# Mutations in a nanobody designed against a ribonuclease P protein

The target is the ribonuclease P protein component from the Patescibacteria group.

Target sequence: MLPKKQRIKKGDFAELIRSGRSFYSPNLTLRAMKDNREVKTKSLMAVVVSKKVATKAVTRNFLKRRLKYALVKKSKELRNGFLIAFWLKKDLSKTKYADFEAEVVALLKQANLLNA

Starting nanobody, numbered sequentially along the chain: QVQLQESGGGLVQAGGSLRLSCTTSGFTISDADHSWFRQAPGEEREFVGAIIAGIGYTYYADSVKGRFTISRDNAKNTFYLQMNSLKTEDTAVYYCAARTNSTGPVDRLSYYNYWGQGTQVTVSS

Modelled complex:
Amino acid sequence: MLPKKQRIKKGDFAELIRSGRSFYSPNLTLRAMKDNREVKTKSLMAVVVSKKVATKAVTRNFLKRRLKYALVKKSKELRNGFLIAFWLKKDLSKTKYADFEAEVVALLKQANLLNA
Amino acid sequence: QVQLQESGGGLVQAGGSLRLSCTTSGFTISDADHSWFRQAPGEEREFVGAIIAGIGYTYYADSVKGRFTISRDNAKNTFYLQMNSLKTEDTAVYYCAARTNSTGPVDRLSYYNYWGQGTQVTVSS
Repeated sequence: MLPKKQRIKKGDFAELIRSGRSFYSPNLTLRAMKDNREVKTKSLMAVVVSKKVATKAVTRNFLKRRLKYALVKKSKELRNGFLIAFWLKKDLSKTKYADFEAEVVALLKQANLLNA
Repeated sequence: QVQLQESGGGLVQAGGSLRLSCTTSGFTISDADHSWFRQAPGEEREFVGAIIAGIGYTYYADSVKGRFTISRDNAKNTFYLQMNSLKTEDTAVYYCAARTNSTGPVDRLSYYNYWGQGTQVTVSS
């Protein structure tokens, strides 16, 4: 579960939509930008699973939890000072967690959001 | 070859509604950021609203928020601008635009590389 202090707030999410840069994988979209308002703070995060991806709320909550869990596992490796959001494109409830996590990590690398 | 074509402009009384269409060819509309801009006589072209590639989120200028709605129909490769509660200040040539990369703010006209020819909207009192 994402810590409350690492969650994107409504105003920050609107700015991420306006000015962010998108990165794509087969099942995920990552959108990210520098948080120009605060330097040297932890990155803020959001995860999105729409009804279009999964019609049942229990399925959407399961997918959100898996995505949040993967992000928490990588939280110490994330660069500071970014707004980061993930969108799930497909229902991955039957996918191995390891494959799911690998796709998340690949997007973070593609976006240059991981420390060396 | 990418082409954008607006339609649906015309004359409407204040308080009325009008729907503009932007038909695209040469790319899949869900793969690009799409926006509407408008230009009143003697004014600079200004941002109206955008829909973000892939994620489908919309973003609007404050002057139209709550009155205008952007949507898309992927099967028709078409974007729409639904304009409600029209005011005389909404009179302008309306342009659709697209970009295939997500670099920079969606509300800056300099970041768009594909443009339609424009359609006139006139709101009479």

All structures and binding outcomes described here are computational estimates, and none has been measured.

## Ile52 to Tyr

Binder Ile52, in CDR2, rests against Ile17 in a target helix. Given Tyr at this position, the nanobody is predicted to bind far more weakly, and the starting design remains the current lead. No reliable binding geometry emerges, but the aromatic ring may be too large for the space beside Ile17.

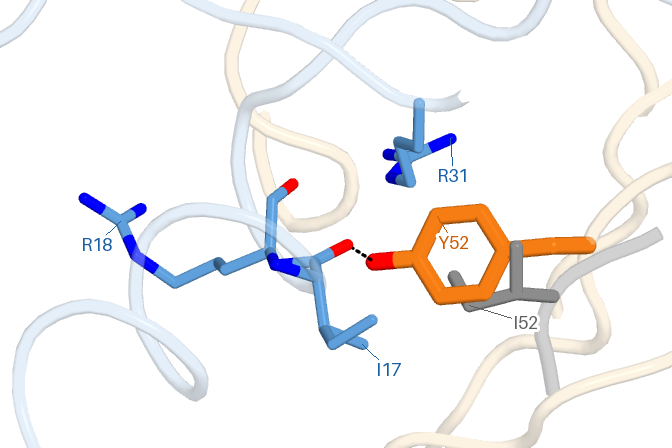
Ile52 to Tyr, with the old side chain in gray, the new one in orange and target Ile17, Arg18 and Arg31 in blue. Each close-up shows one of several predicted models, with close polar atoms joined by dashes; the text follows the consensus of the predictions, so the two can differ.

## Tyr57 to Asn

Binder Tyr57, in CDR2, lies against target Phe13, Ile17 and Trp87. In the predictions, mutation to Asn appears to boost binding, and this design becomes the current lead. Asn57 gives up Phe13, still touches Ile17 and Trp87, and adds a hydrogen bond to Trp87. That bond plausibly outweighs the lost aromatic contact.

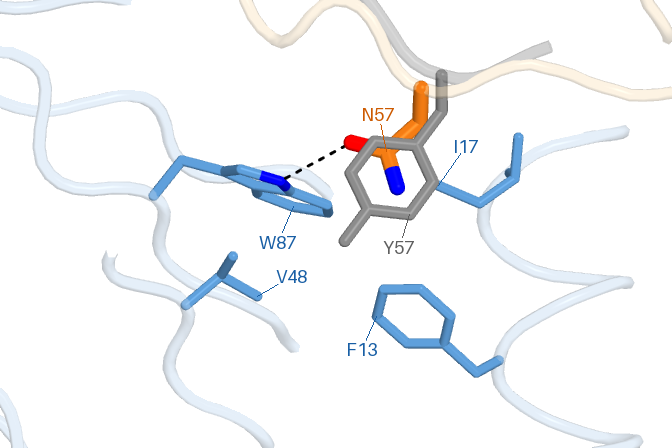
Tyr57 to Asn, with target Phe13, Ile17, Val48 and Trp87.

## Ile52 to Val and Tyr59 to Leu

In CDR2, binder Ile52 contacts target Ile17, and binder Tyr59 contacts target Arg18. When they become Val and Leu, respectively, predicted binding gets worse, and neither mutation is kept. Val52 only grazes target Ile17 and Arg31, Leu59 still meets Arg18, and binder Asn57 loses its packing against target Trp87. The smaller side chains may loosen the fit, although their effects cannot be separated.

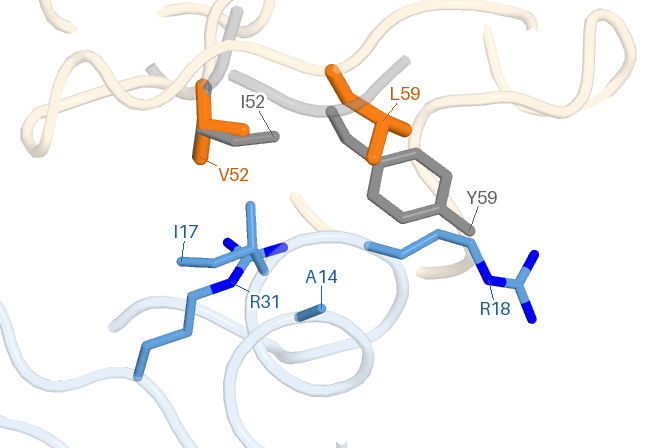
Ile52 to Val and Tyr59 to Leu, with target Ala14, Ile17, Arg18 and Arg31.

## His34 to Asn

Binder His34, in CDR1, makes no consistent contact with the target. The Asn variant shows a gain in computed affinity and becomes the current lead. Asn34 has no consistent target partner either, so the contacts do not explain the gain.

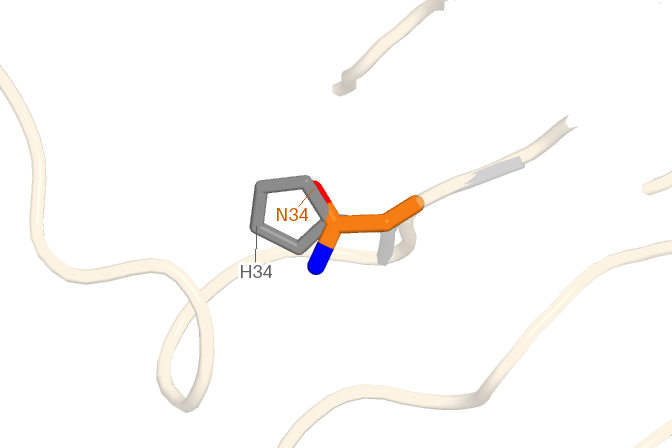
His34 to Asn, with no target residue near enough to be drawn.

## Asn57 to Leu

Binder Asn57 touches target Ile17 and Trp87 and hydrogen-bonds to the latter. Replacing it with Leu lowers predicted affinity, so Asn stays. Leu57 reaches both residues, but its nonpolar side chain cannot form the hydrogen bond, which probably accounts for the loss.

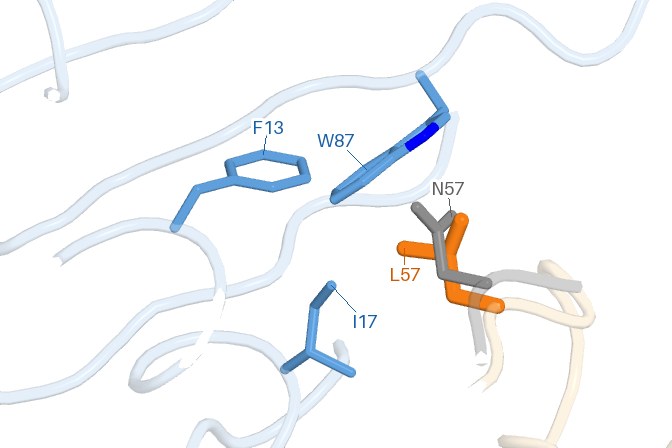
Asn57 to Leu, with target Phe13, Ile17 and Trp87.

## Ile55 to Leu

Binder Ile55, in CDR2, sits on the target strand residues Thr29 and Trp87. With Leu here, the nanobody is expected to bind much less well, and the current lead is unchanged. The complex cannot be modelled with confidence. Because the two residues are isomers, the site may depend on the β-branched shape of Ile as well as its hydrophobicity.

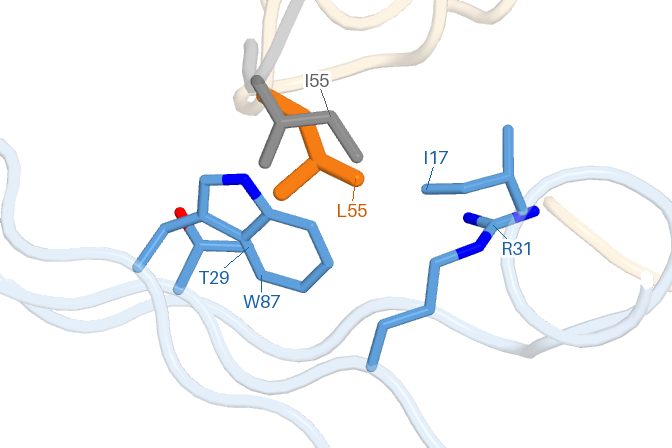
Ile55 to Leu, with target Ile17, Thr29, Arg31 and Trp87.

## Tyr59 to Trp

Binder Tyr59 leans on target Arg18. According to the calculations, mutation to Trp appears to compromise binding severely, and it is discarded. Trp59 touches target Ala14 as well as Arg18, but packing is lost between binder Ile52 and target Ile17, and between binder Asn57 and target Trp87. The larger ring may push these CDR2 neighbours out of place.

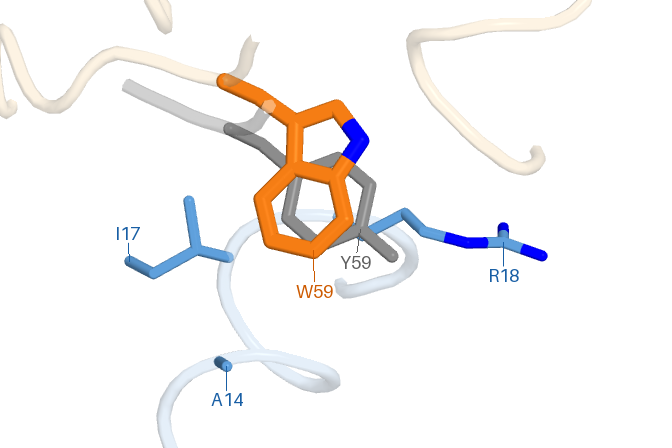
Tyr59 to Trp, with target Ala14, Ile17 and Arg18.

## Asn57 to Ile

Binder Asn57 combines contact with target Ile17 and Trp87 with a hydrogen bond to Trp87. On mutation to Ile, modelled binding gets far worse, and Asn is retained. Ile57 touches the same pair without the bond, while binder Ile52 no longer rests on Ile17. A β-branched side chain may disturb the local fit, compounding the loss of the polar interaction.

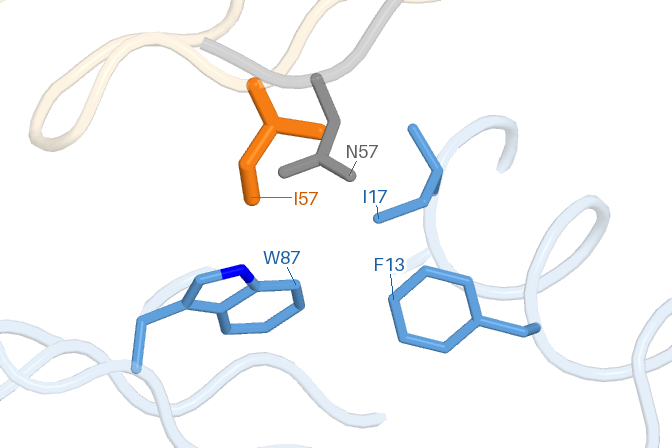
Asn57 to Ile, with target Phe13, Ile17 and Trp87.

## Asn57 to Tyr

This design returns binder Asn57, the partner of target Ile17 and Trp87, to the original Tyr while keeping binder Asn34. The result is a large loss in predicted affinity, and the current lead stands. Tyr57 touches both residues and regains target Phe13 but lacks the hydrogen bond to Trp87. Leu, Ile and Tyr all share this deficit, suggesting that the bond matters more than broader packing.

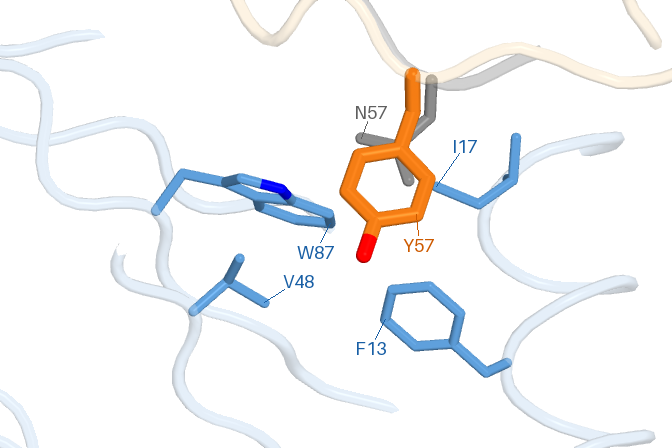
Asn57 to Tyr, with target Phe13, Ile17, Val48 and Trp87.

## Tyr59 to Glu

Binder Tyr59 lies against the positively charged target Arg18. Substituting Glu sharply lowers computed affinity, so Tyr stays. Although Glu could in principle pair with Arg, no dependable model of the complex results. A complementary charge seemingly cannot replace the surface of the ring.

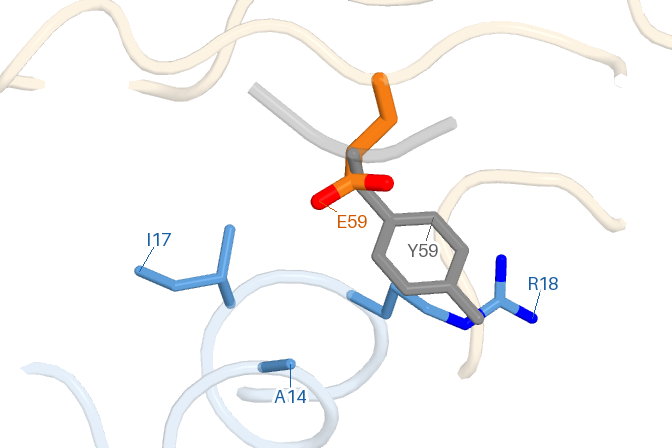
Tyr59 to Glu, with target Ala14, Ile17 and Arg18.

## Gly104 to Leu

Binder Gly104, in CDR3, makes only glancing contact with target Arg18. If it becomes Leu, the nanobody is predicted to bind less well, and the mutation is dropped. Leu104 remains just as marginal to Arg18, while binder Tyr59 gains contact with target Ala14. These contacts do not explain the loss, though the loop may need the backbone freedom of Gly.

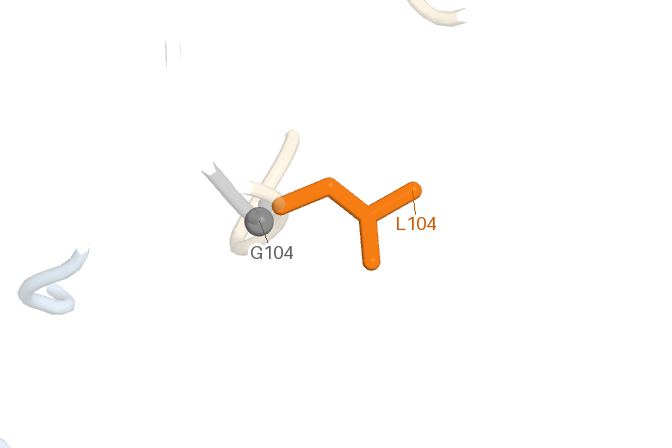
Gly104 to Leu, with no target residue close enough to be drawn.

## Ile55 to Asp

Binder Ile55 presents a nonpolar surface to target Thr29 and Trp87. In the predictions, Asp at this position appears to weaken binding greatly, and Ile is kept. The nanobody cannot be placed reliably on the target. Burying a carboxylate beside Trp87 is probably costly, and Asp, like Leu, lacks the shape of Ile.

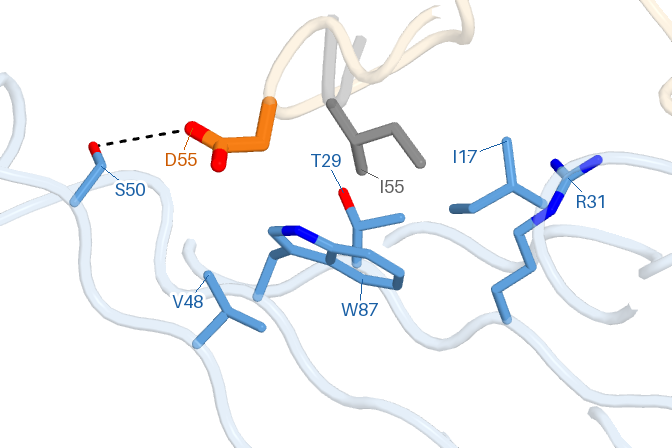
Ile55 to Asp, with target Ile17, Thr29, Arg31, Val48, Ser50 and Trp87.

## Tyr59 to Ile

When binder Tyr59, which flanks target Arg18, is changed to Ile, predicted binding gets much worse, leaving the current lead in place. Ile59 still contacts Arg18, but binder Asn57 no longer packs against target Trp87. Together with the other variants here, this suggests that a flat ring of moderate size best meets Arg18 without unsettling CDR2.

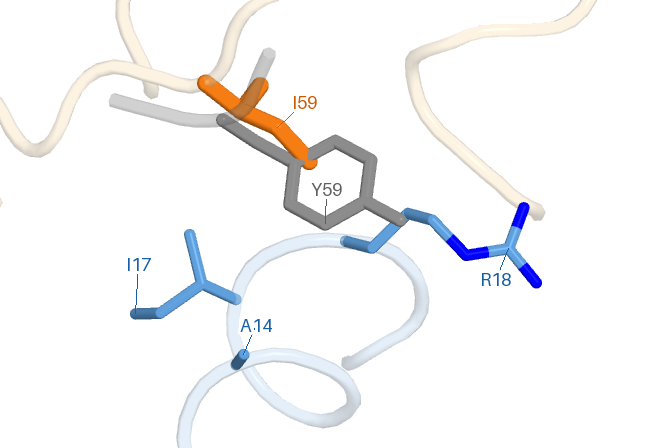
Tyr59 to Ile, with target Ala14, Ile17 and Arg18.

## Gly54 to Asp and Thr103 to Arg

Binder Gly54, in CDR2, has no persistent target contact, and binder Thr103, in CDR3, only brushes target Arg21. The variant carrying Asp54 and Arg103 shows a gain in predicted affinity and becomes the current lead.

Asp54 lies against target Tyr24, hydrogen-bonds to target Thr29 and forms a salt bridge with target Lys89. Arg103 brings a positive charge close to that of Arg21, which would ordinarily be unfavorable. The contacts of Asp54 offer a plausible source of the gain, but neither mutation is tested alone, so the improvement can be assigned only to the pair.

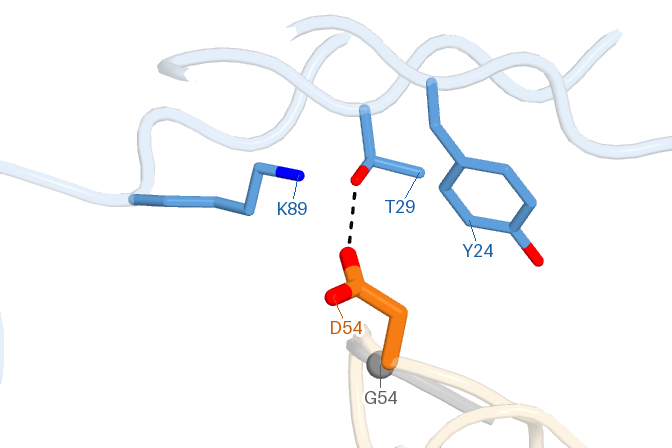
Gly54 to Asp, with target Tyr24, Thr29 and Lys89.

## Ser110 to Gly

Binder Ser110, in CDR3, does not consistently touch the target. Changing it to Gly leaves predicted affinity about the same, and the current lead keeps Ser. Gly110 also lacks a stable target contact, which probably explains the small effect.

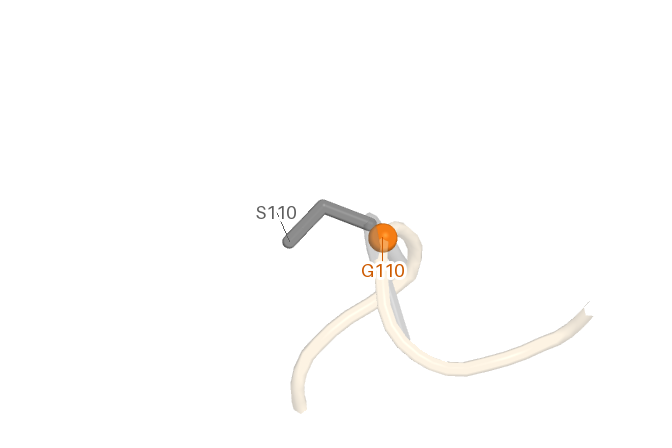
Ser110 to Gly, with no target residue near enough to be shown.

## Leu109 to Pro

Binder Leu109, also in CDR3, has no regular partner on the target. Given Pro here, the nanobody is expected to bind about as well as before, and the mutation is not adopted. Pro109 gains no lasting contact, and the loop seems to tolerate its more restricted backbone.

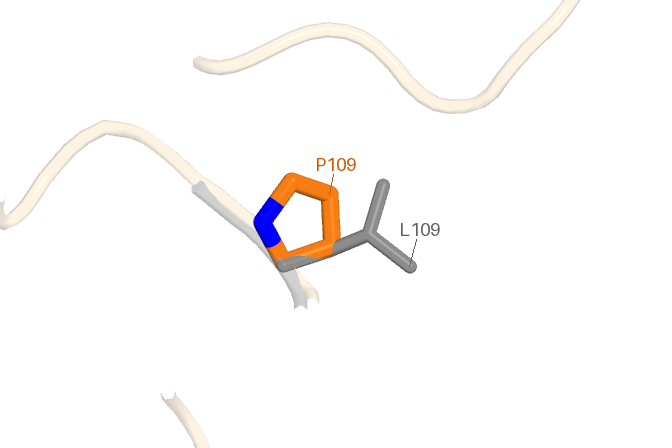
Leu109 to Pro, with no target residue close enough to be shown.

## Final design and target preferences

The best design combines His34 to Asn, Gly54 to Asp, Tyr57 to Asn and Thr103 to Arg. It is predicted to bind far better than the starting nanobody, and its interface is modelled with confidence.

Final sequence: QVQLQESGGGLVQAGGSLRLSCTTSGFTISDADNSWFRQAPGEEREFVGAIIADIGNTYYADSVKGRFTISRDNAKNTFYLQMNSLKTEDTAVYYCAARTNSRGPVDRLSYYNYWGQGTQVTVSS

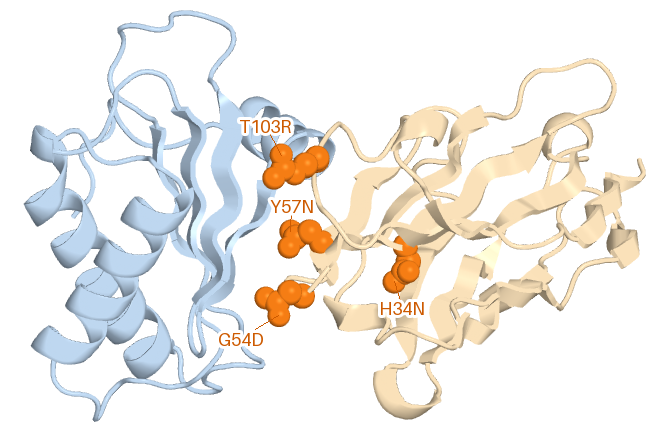
The final complex, with the target in pale blue, the binder in pale orange and the side chains that differ from the start as orange spheres.

The predictions favor a closely fitted CDR2 over target Ile17, Thr29 and Trp87. On the binder, this means Ile at positions 52 and 55 for nonpolar packing, and a small polar Asn at 57 that hydrogen-bonds to Trp87. Binder Asp54 extends the interface to target Tyr24 and Lys89 and is favored together with binder Arg103. Binder Asn34 is also preferred, for reasons the contacts do not reveal.

Target Arg18 is the other focus of the modelled interface. Binder Tyr59, Pro105, Val106 and Asp107 pack around it, with Val106 adding a backbone hydrogen bond and Asp107 a salt bridge, while binder Ser102 hydrogen-bonds to the backbone of target Ser22. Of these binder positions only 59 is varied, and Tyr fares best. Binder Arg103 and Arg108 remain near the like charges of target Arg21 and Arg18, respectively, at an unknown cost.

The predictions disfavor a bulky ring at binder position 52, a change of shape or charge at 55, hydrophobic residues that forfeit the hydrogen bond at 57, larger, aliphatic or acidic replacements at 59, and Leu in place of Gly104. Positions 109 and 110 appear indifferent to the mutations tried.